# Substitutions in a minibinder against a Ruminococcus helix-turn-helix domain protein

Target sequence: MSSFAENLRTAMAERSLTQAELSKRTGISKSFISQYLSGKFKPREDKLSILAQALGTTKGALLGYESTGSSSNDNDIHKVPVFSADDPSNQWGEEYANTEHGSYRFYICRDDKNRPFVMFGDYLLVSIDEISTAGLYAVVKEGTPDRVYFREFSDPRKDSAELGLRIIGRVCEIRRKMT

Starting minibinder, 94 residues: MKIVELLVPNPAGARIRQYFYQVAPNLFIAIYDKNHFLLVKRTKNGFEVALLDKKNKTLTIFKGLKSITRPLSDEELKEIMKYVEKAEKIKASQ

Computed backbone of the complex, before any changes:
């Protein structure tokens, strides 16, 4: 089990990022990054998420819950029920996802309205009941919740209300299987 | 030549987990359809991500949650398509 400082250093080396470059990409001061690398501090959740994203890795990997090359952190791996977007009341199957703690579903996209980033057959991982910042959301029409749609919102609460849409949750991963 | 699963950002804030064809040591291409290709370049600063729209001759460059779309000249498109064709050959050999 390696420390956060060691994992951060390894991830930076693998991406050839200096402290200055990581600071620029994340908005986290070089002073904080230096302190993380020394082992003096561990970042708060928000900064940890930003670091993981910038380094192309997970919070679990940085915290030492995952081994190199494969996931071994079972606390971050969940069986997530899968639903077809055009029949969302009947479970279609299950898939594993490496997620933060919470309630999640996959919806299989059954249209081409969000091409090319979301295509027919894509599995969209939705964090149920998450309504946060601008982003891609899974929604249903009020009064007729028989089909799930995906919409980008700048202001999710306002935009969905104006359109008569109920938010199921935020799309946090788009997964495309090999064909 | 190989196929690699990558986790990359997009402008909508959702991470994209999909397979890419590695066409050079630091260059990866996903084929969405005949006109759309996601281009991923690994640099010292991390991943640089762009969407090629072959039909409209545009390149959309992702920068965090923002994107910038610019037109491509015929010469620029031809140069990019050399790498796309390598990805298509790898796909066909599967």
């Amino acid at each position: 089990m390696s420390s956060f400082a060691e994992n951060l250093r390894t991830a930076m080396a693998e991406r050839s990022l200096t402290q200055a470059e990581l600071s620029k990409r994340t908005g986290i001061s070089k002073s904080f990054i230096s302190q993380y690398l020394s082992g003096k501090f561990k970042p708060r959740e928000d900064k940890l998420s930003i670091l993981a994203q910038a380094l192309g890795t997970t919070k679990g990997a940085l915290l030492g819950y995952e081994s190199t090359g494969s996931s071994s952190n079972d606390n971050d791996i969940h069986k997530v029920p899968v639903f077809s977007a055009d029949d969302p009341s009947n479970q279609w199957g299950e898939e594993y996802a490496n997620t933060e703690h919470g309630s999640y579903r996959f919806y299989i996209c059954r249209d081409d309205k969000n091409r090319p980033f979301v295509m027919f057959g894509d599995y969209l991982l939705v964090s149920i009941d998450e309504i946060s910042t601008a982003g891609l959301y899974a929604v249903v029409k009020e009064g007729t919740p028989d089909r799930v749609y995906f919409r980008e919102f700048s202001d999710p609460r306002k935009d969905s209300a104006e359109l008569g849409l109920r938010i199921i949750g935020r799309v946090c991963e788009i997964r495309r299987k090999m064909t | 030549m190989k196929i690699v699963e990558l986790l990359v950002p997009n402008p909508a804030g959702a991470r994209i987990r999909q397979y890419f064809y590695q066409v050079a040591p630091n260059l990866f291409i996903a084929i969405y359809d005949k006109n759309h290709f996601l281009l991923v370049k690994r640099t010292k600063n991390g991943f640089e991500v762009a969407l090629l729209d072959k039909k409209n001759k545009t390149l959309t460059i992702f920068k965090g949650l923002k994107s910038i779309t610019r037109p491509l000249s015929d010469e620029e498109l031809k140069e990019i398509m050399k790498y796309v064709e390598k990805a298509e050959k790898i796909k066909a050999s599967q």

The site on this Ruminococcus protein centers on a strand, Arg170 to Arg176, and a nearby loop carrying Arg115, Pro116, Phe117 and Met119. In the starting design, the binder's second strand pairs with the target strand through backbone hydrogen bonds, while side chains from several binder strands meet the loop. All structures and binding effects here are computed, not measured, and may be mistaken.

## p.Tyr32Asn

This substitution gives a predicted gain over the starting design and is carried forward. On the binder's third strand, Tyr32 lies against target Pro116, Phe117, Met119 and Arg176. The smaller Asn32 retains only Arg176, but hydrogen-bonds to it. The binder shifts, bringing its Ile16 and Gln18 to that arginine and its Asn10 to the backbone of target Phe117, while binder Arg15 loses hydrogen bonds to target Asn98 and Cys172. The benefit may come from this reseating as much as from asparagine itself.

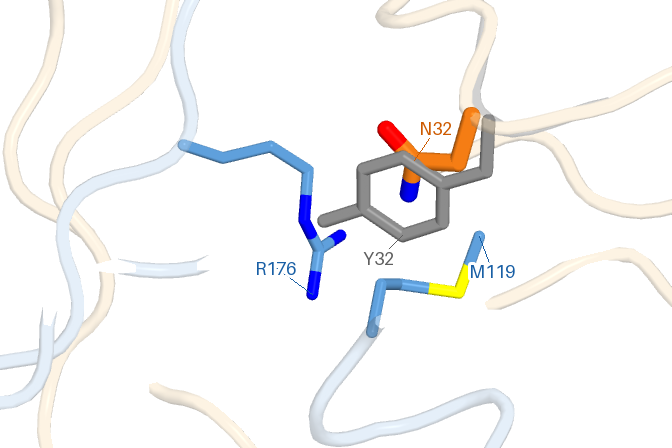
p.Tyr32Asn with the old binder overlaid on the new pose: old side chain gray, new one orange, target Met119 and Arg176 blue. In every panel, a dashed line is a polar contact in that particular model; only those that persist from model to model count as bonds in the text.

## p.Arg15Leu

Leucine brings a predicted loss against the best design so far, so Arg15 stays. Either residue at this second-strand position makes a backbone hydrogen bond with target Ile174. The binder moves, however, with its Arg17 reaching target Gln53 and its Phe47 meeting target Thor-free surface at Thr26 and Gly27. A hydrophobic side chain here may encourage a less favorable placement.

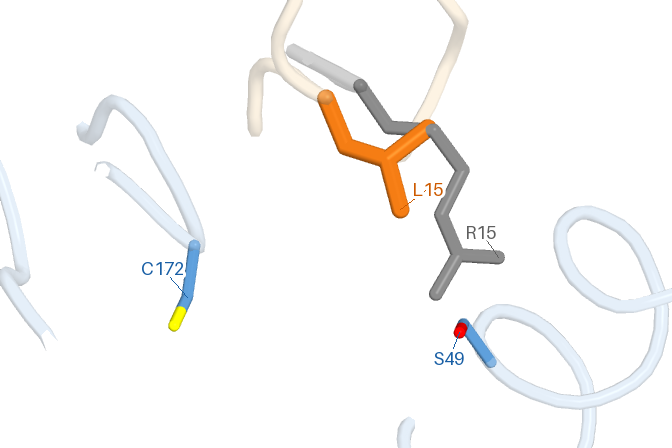
p.Arg15Leu near target Ser49 and Cys172, with the old binder overlaid on the new pose.

## p.Arg17Pro

The predicted loss is large, and the mutant is dropped. Binder Arg17 pairs its backbone with target Ile174 and Arg176, forms a salt bridge with Glu173 and rests against Tyr65 and Arg175. With proline, the binder cannot be placed reliably. Proline lacks a backbone amide hydrogen and fits poorly within strands, so it probably disrupts the pairing as well as removing the salt bridge.

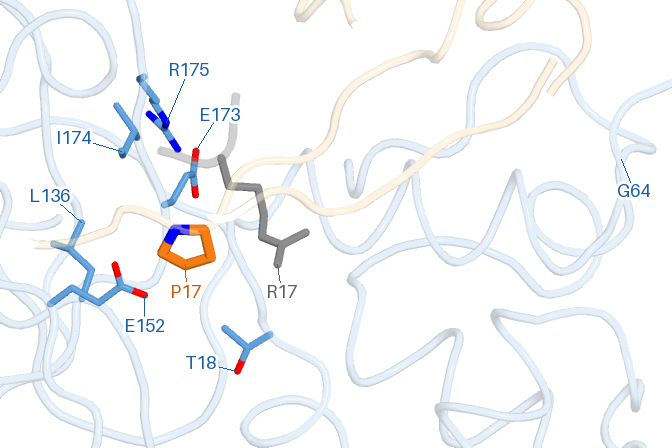
p.Arg17Pro with target residues including Glu173, Ile174 and Arg175.

## p.Ile61Phe

Predicted binding is essentially unchanged, and Ile61 remains. Neither side chain at this position on the binder's sixth strand makes lasting contact with the target, so the ring apparently has nothing to add.

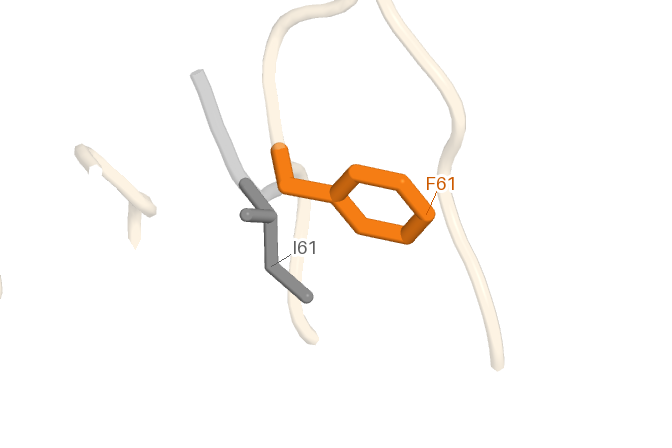
p.Ile61Phe, with no target residue close enough to show.

## p.Arg15Lys

This mutant is predicted to be neutral and is not kept. Lysine preserves the backbone hydrogen bond to target Ile174, and binder Ala12 picks up contact with target Phe117. Since lysine is tolerated where leucine is not, position 15 seems to prefer a long, positively charged side chain, although its direct contacts do not show why.

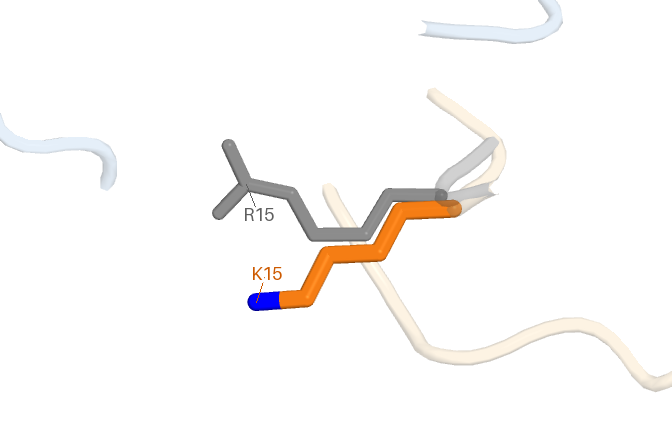
p.Arg15Lys, with no target residue within drawing range.

## p.Asn32Glu

Glutamate causes a large predicted loss, and Asn32 stays. In place of asparagine's hydrogen bond to target Arg176, Glu32 forms a salt bridge with it and also touches target Met119. These contacts look favorable and do not explain the result. The extra length, or the cost of stripping water from a charged group, may outweigh them.

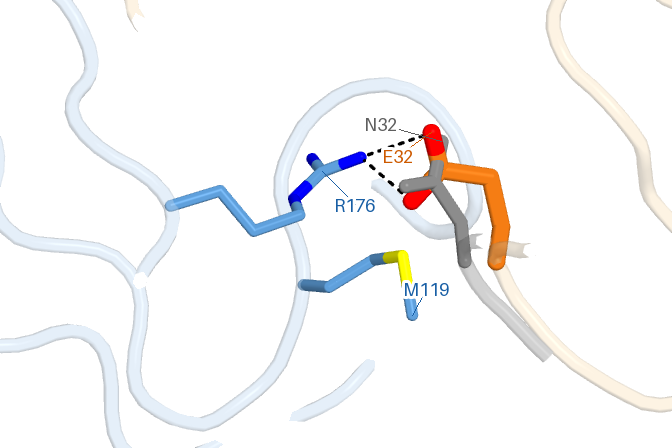
p.Asn32Glu beside target Met119 and Arg176.

## p.Pro11Phe

A predicted gain makes this mutant the best design so far. On the binder's first strand, Pro11 touches only target Phe117, whereas Phe11 also reaches Leu136 and Glu152. The larger ring probably helps by burying more nonpolar surface. Binder Arg15 also regains its backbone bond to target Cys172. The gain comes despite binder Asn10 and Gln18 losing their hydrogen bonds and Arg17 packing less closely against target Glu173.

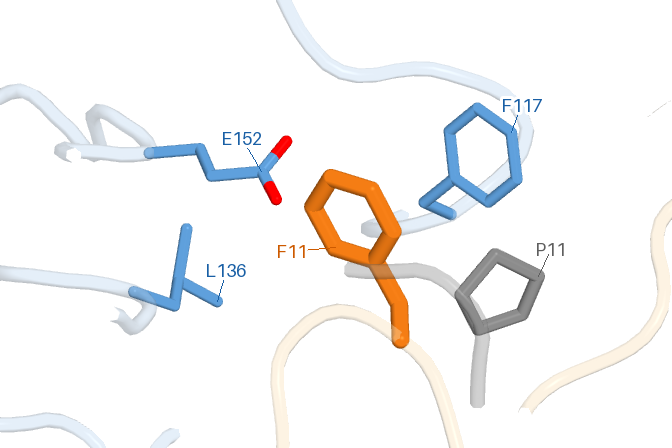
p.Pro11Phe among target Phe117, Leu136 and Glu152.

## p.Asn32Leu

The result is a large predicted loss, so leucine is discarded. In the best design so far, binder Asn32 rests against target Met119. Leu32 only grazes that residue, Arg115, Pro116 and Arg176, although binder Gln18 recovers its hydrogen bond to target Arg176. With tyrosine, glutamate and leucine all faring worse than asparagine, this spot appears to suit a compact, polar, uncharged side chain.

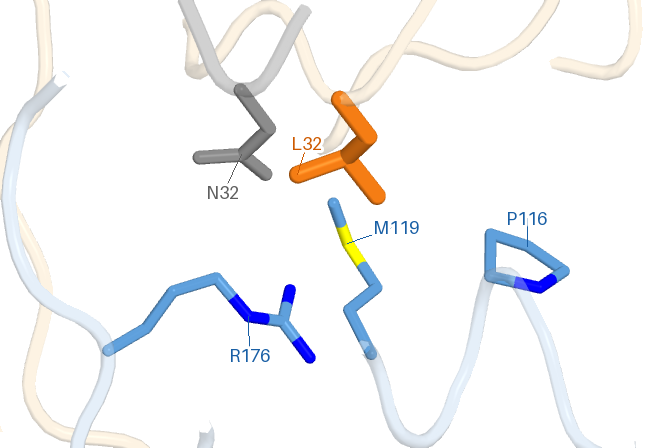
p.Asn32Leu near target Pro116, Met119 and Arg176.

## p.Asn10Phe

Phenylalanine yields a predicted gain and joins Asn32 and Phe11 in the best design so far. Binder Asn10, on the first strand, has already lost its hydrogen bond and only brushes target Phe117 and Ile174. Phe10 packs against both. A loosely engaged polar group thus gives way to a ring that plausibly fills a hydrophobic space between the target's loop and strand.

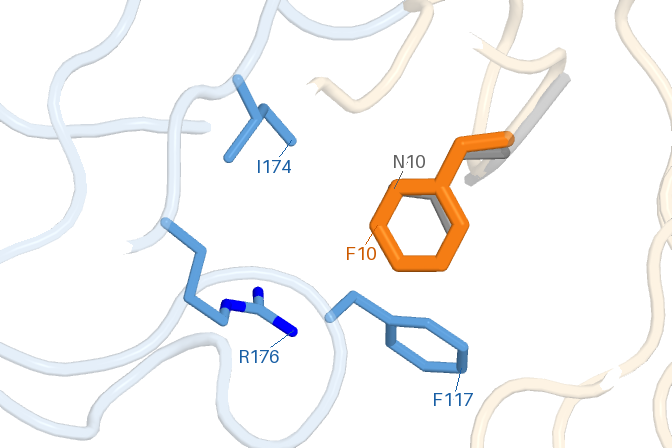
p.Asn10Phe with target Phe117, Ile174 and Arg176.

## p.Ile3Tyr

No appreciable change is predicted, and Ile3 is retained. This first-strand residue lies against target Met178, and tyrosine keeps that contact while adding target Met1. Both methionines sit at or near chain ends, where extra contact may be worth little.

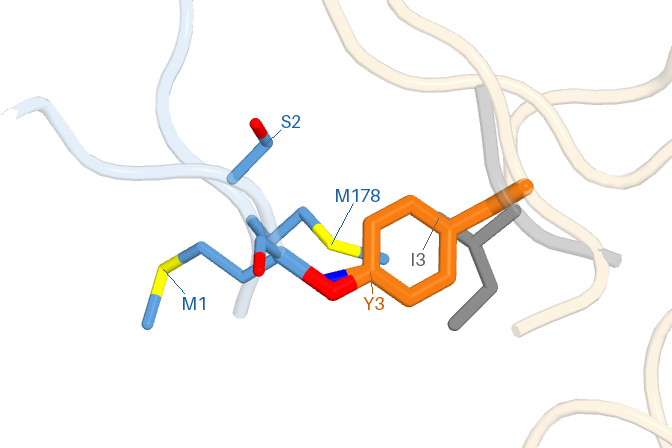
p.Ile3Tyr beside target Met1, Ser2 and Met178.

## p.Phe47Leu

The prediction stays level, so the substitution is set aside. On the binder's fifth strand, neither phenylalanine nor leucine engages the target consistently, which probably explains the indifference.

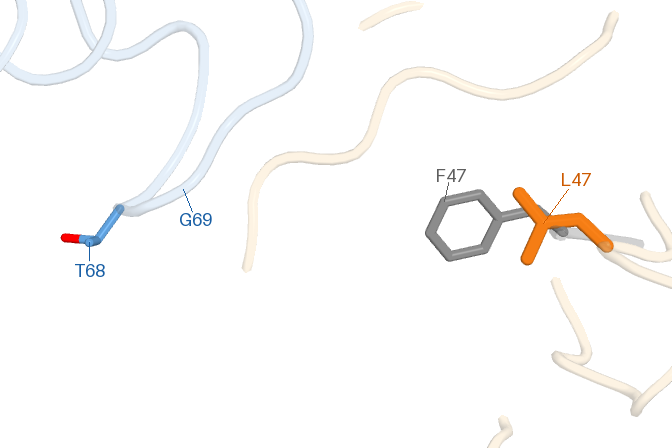
p.Phe47Leu with target Thr68 and Gly69.

## p.Lys91Arg

There is neither a predicted gain nor a loss, and Lys91 stays. From the binder's helix, both side chains merely skim target Thr179. The exchange preserves the charge at a position on the fringe of the interface.

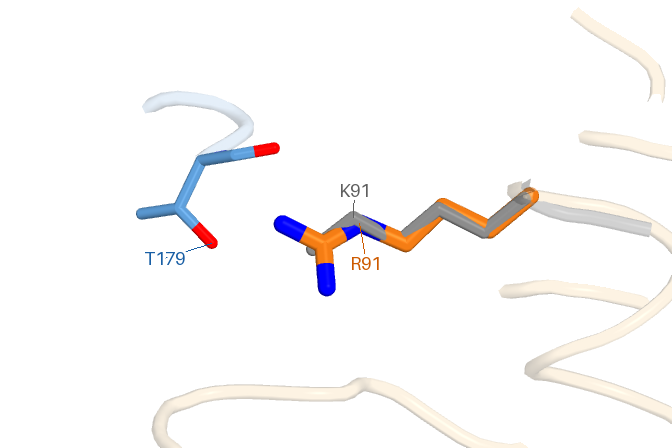
p.Lys91Arg near target Thr179, with the old binder overlaid on the new pose.

## p.Leu7Lys

Predicted binding holds steady, and the mutant is not adopted. Leu7, on the binder's first strand, leans against target Glu173. Lysine turns that contact into a salt bridge, and the binder shifts. The charge pair may simply compensate for the packing it replaces.

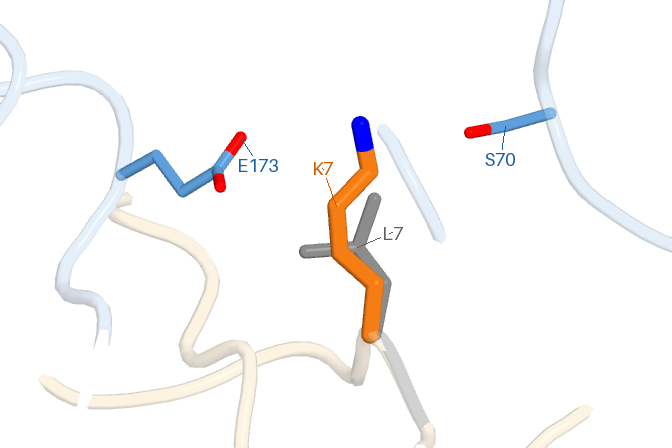
p.Leu7Lys near target Ser70 and Glu173, with the old binder overlaid on the new pose.

## p.Ile16Leu

This exchange makes little predicted difference, leaving Ile16 in place. Both isomers contact target Ile174 and Arg176 from the binder's second strand. The pose adjusts, adding contacts from binder Ala14, Arg17 and Gln18 to target Ile174, Glu173 and Arg176, respectively, without net benefit. Either branching pattern seems to fit.

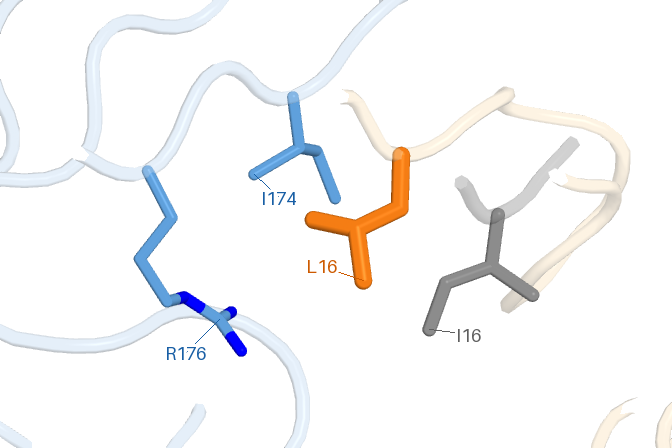
p.Ile16Leu against target Ile174 and Arg176.

## p.Ala14Thr

Threonine is neutral in the prediction and is not carried forward. Ala14, on the binder's second strand, touches target Val171 and Cys172. Thr14 keeps Val171 but swaps Cys172 for Leu136, apparently an even trade.

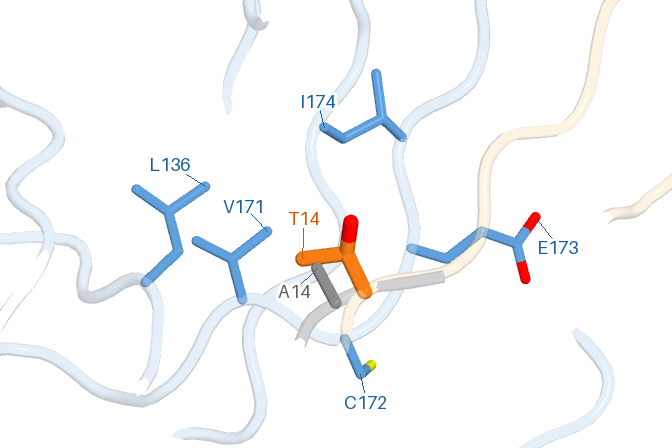
p.Ala14Thr with target Leu136 and Val171 through Ile174.

## p.Leu65Thr

The mutant is predicted to bind about as well as the best design so far, which keeps Leu65. This binder loop residue makes only glancing contact with target Thr133, Ala134 and Arg170. Threonine settles against Ala134, and binder Ala14 gains contact with target Ile174, but these additions seem too minor to matter.

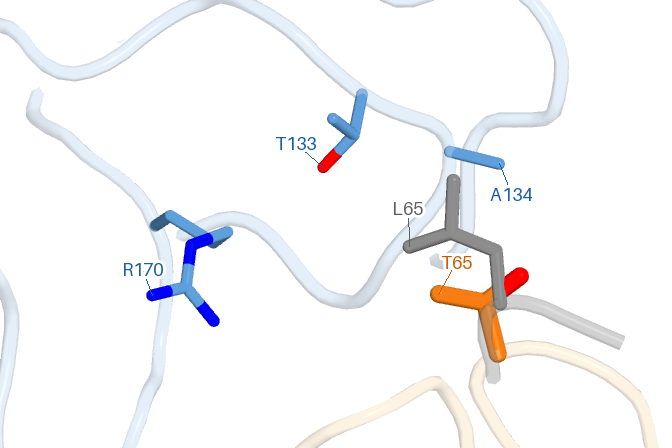
p.Leu65Thr near target Thr133, Ala134 and Arg170.

## p.Asn10Phe + p.Pro11Phe + p.Tyr32Asn

The best design overall carries these three substitutions, with a large predicted gain over the start and a confidently modelled interface.

Final sequence: MKIVELLVPFFAGARIRQYFYQVAPNLFIAINDKNHFLLVKRTKNGFEVALLDKKNKTLTIFKGLKSITRPLSDEELKEIMKYVEKAEKIKASQ

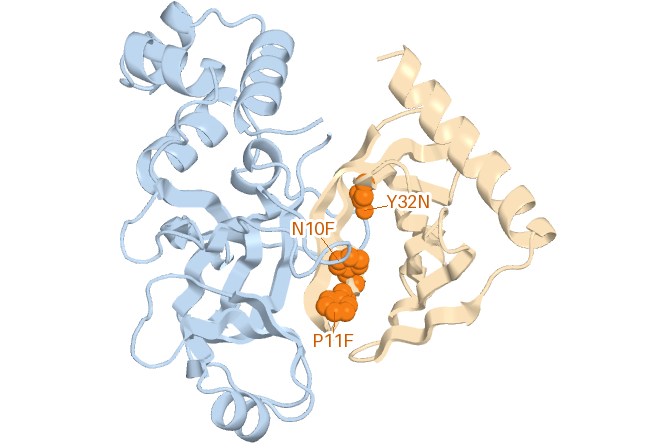
The final complex, with the target pale blue, the binder pale orange and the substituted side chains as orange spheres.

## What the target wants from a binder

The predictions favor an intact pairing of strands, with the backbones of binder Arg15 and Arg17 bonded to target Cys172, Ile174 and Arg176. Arg17 also supplies a salt bridge to target Glu173. Binder position 15 accepts arginine or lysine, and position 16 isoleucine or leucine.

Beside that pairing, they favor hydrophobic cover around target Phe117. Binder Phe10 links it to target Ile174, and Phe11 extends the contact to target Leu136 and Glu152. At binder position 32, facing target Met119 and Arg176, small, neutral, polar asparagine fares best of the residues tried.

Several supporting contacts remain untested by substitution. Binder His36, Leu51 and Phe62 cover the target's Pro116–Phe117 patch, binder Asp33 pairs with target Arg115, and binder Tyr19 and Tyr21 rest against target Met178.

The predictions disfavor proline at binder position 17, leucine at 15, and tyrosine, glutamate or leucine at 32. Neither new salt bridge brings a predicted gain, and changes at the rim of the interface make little difference.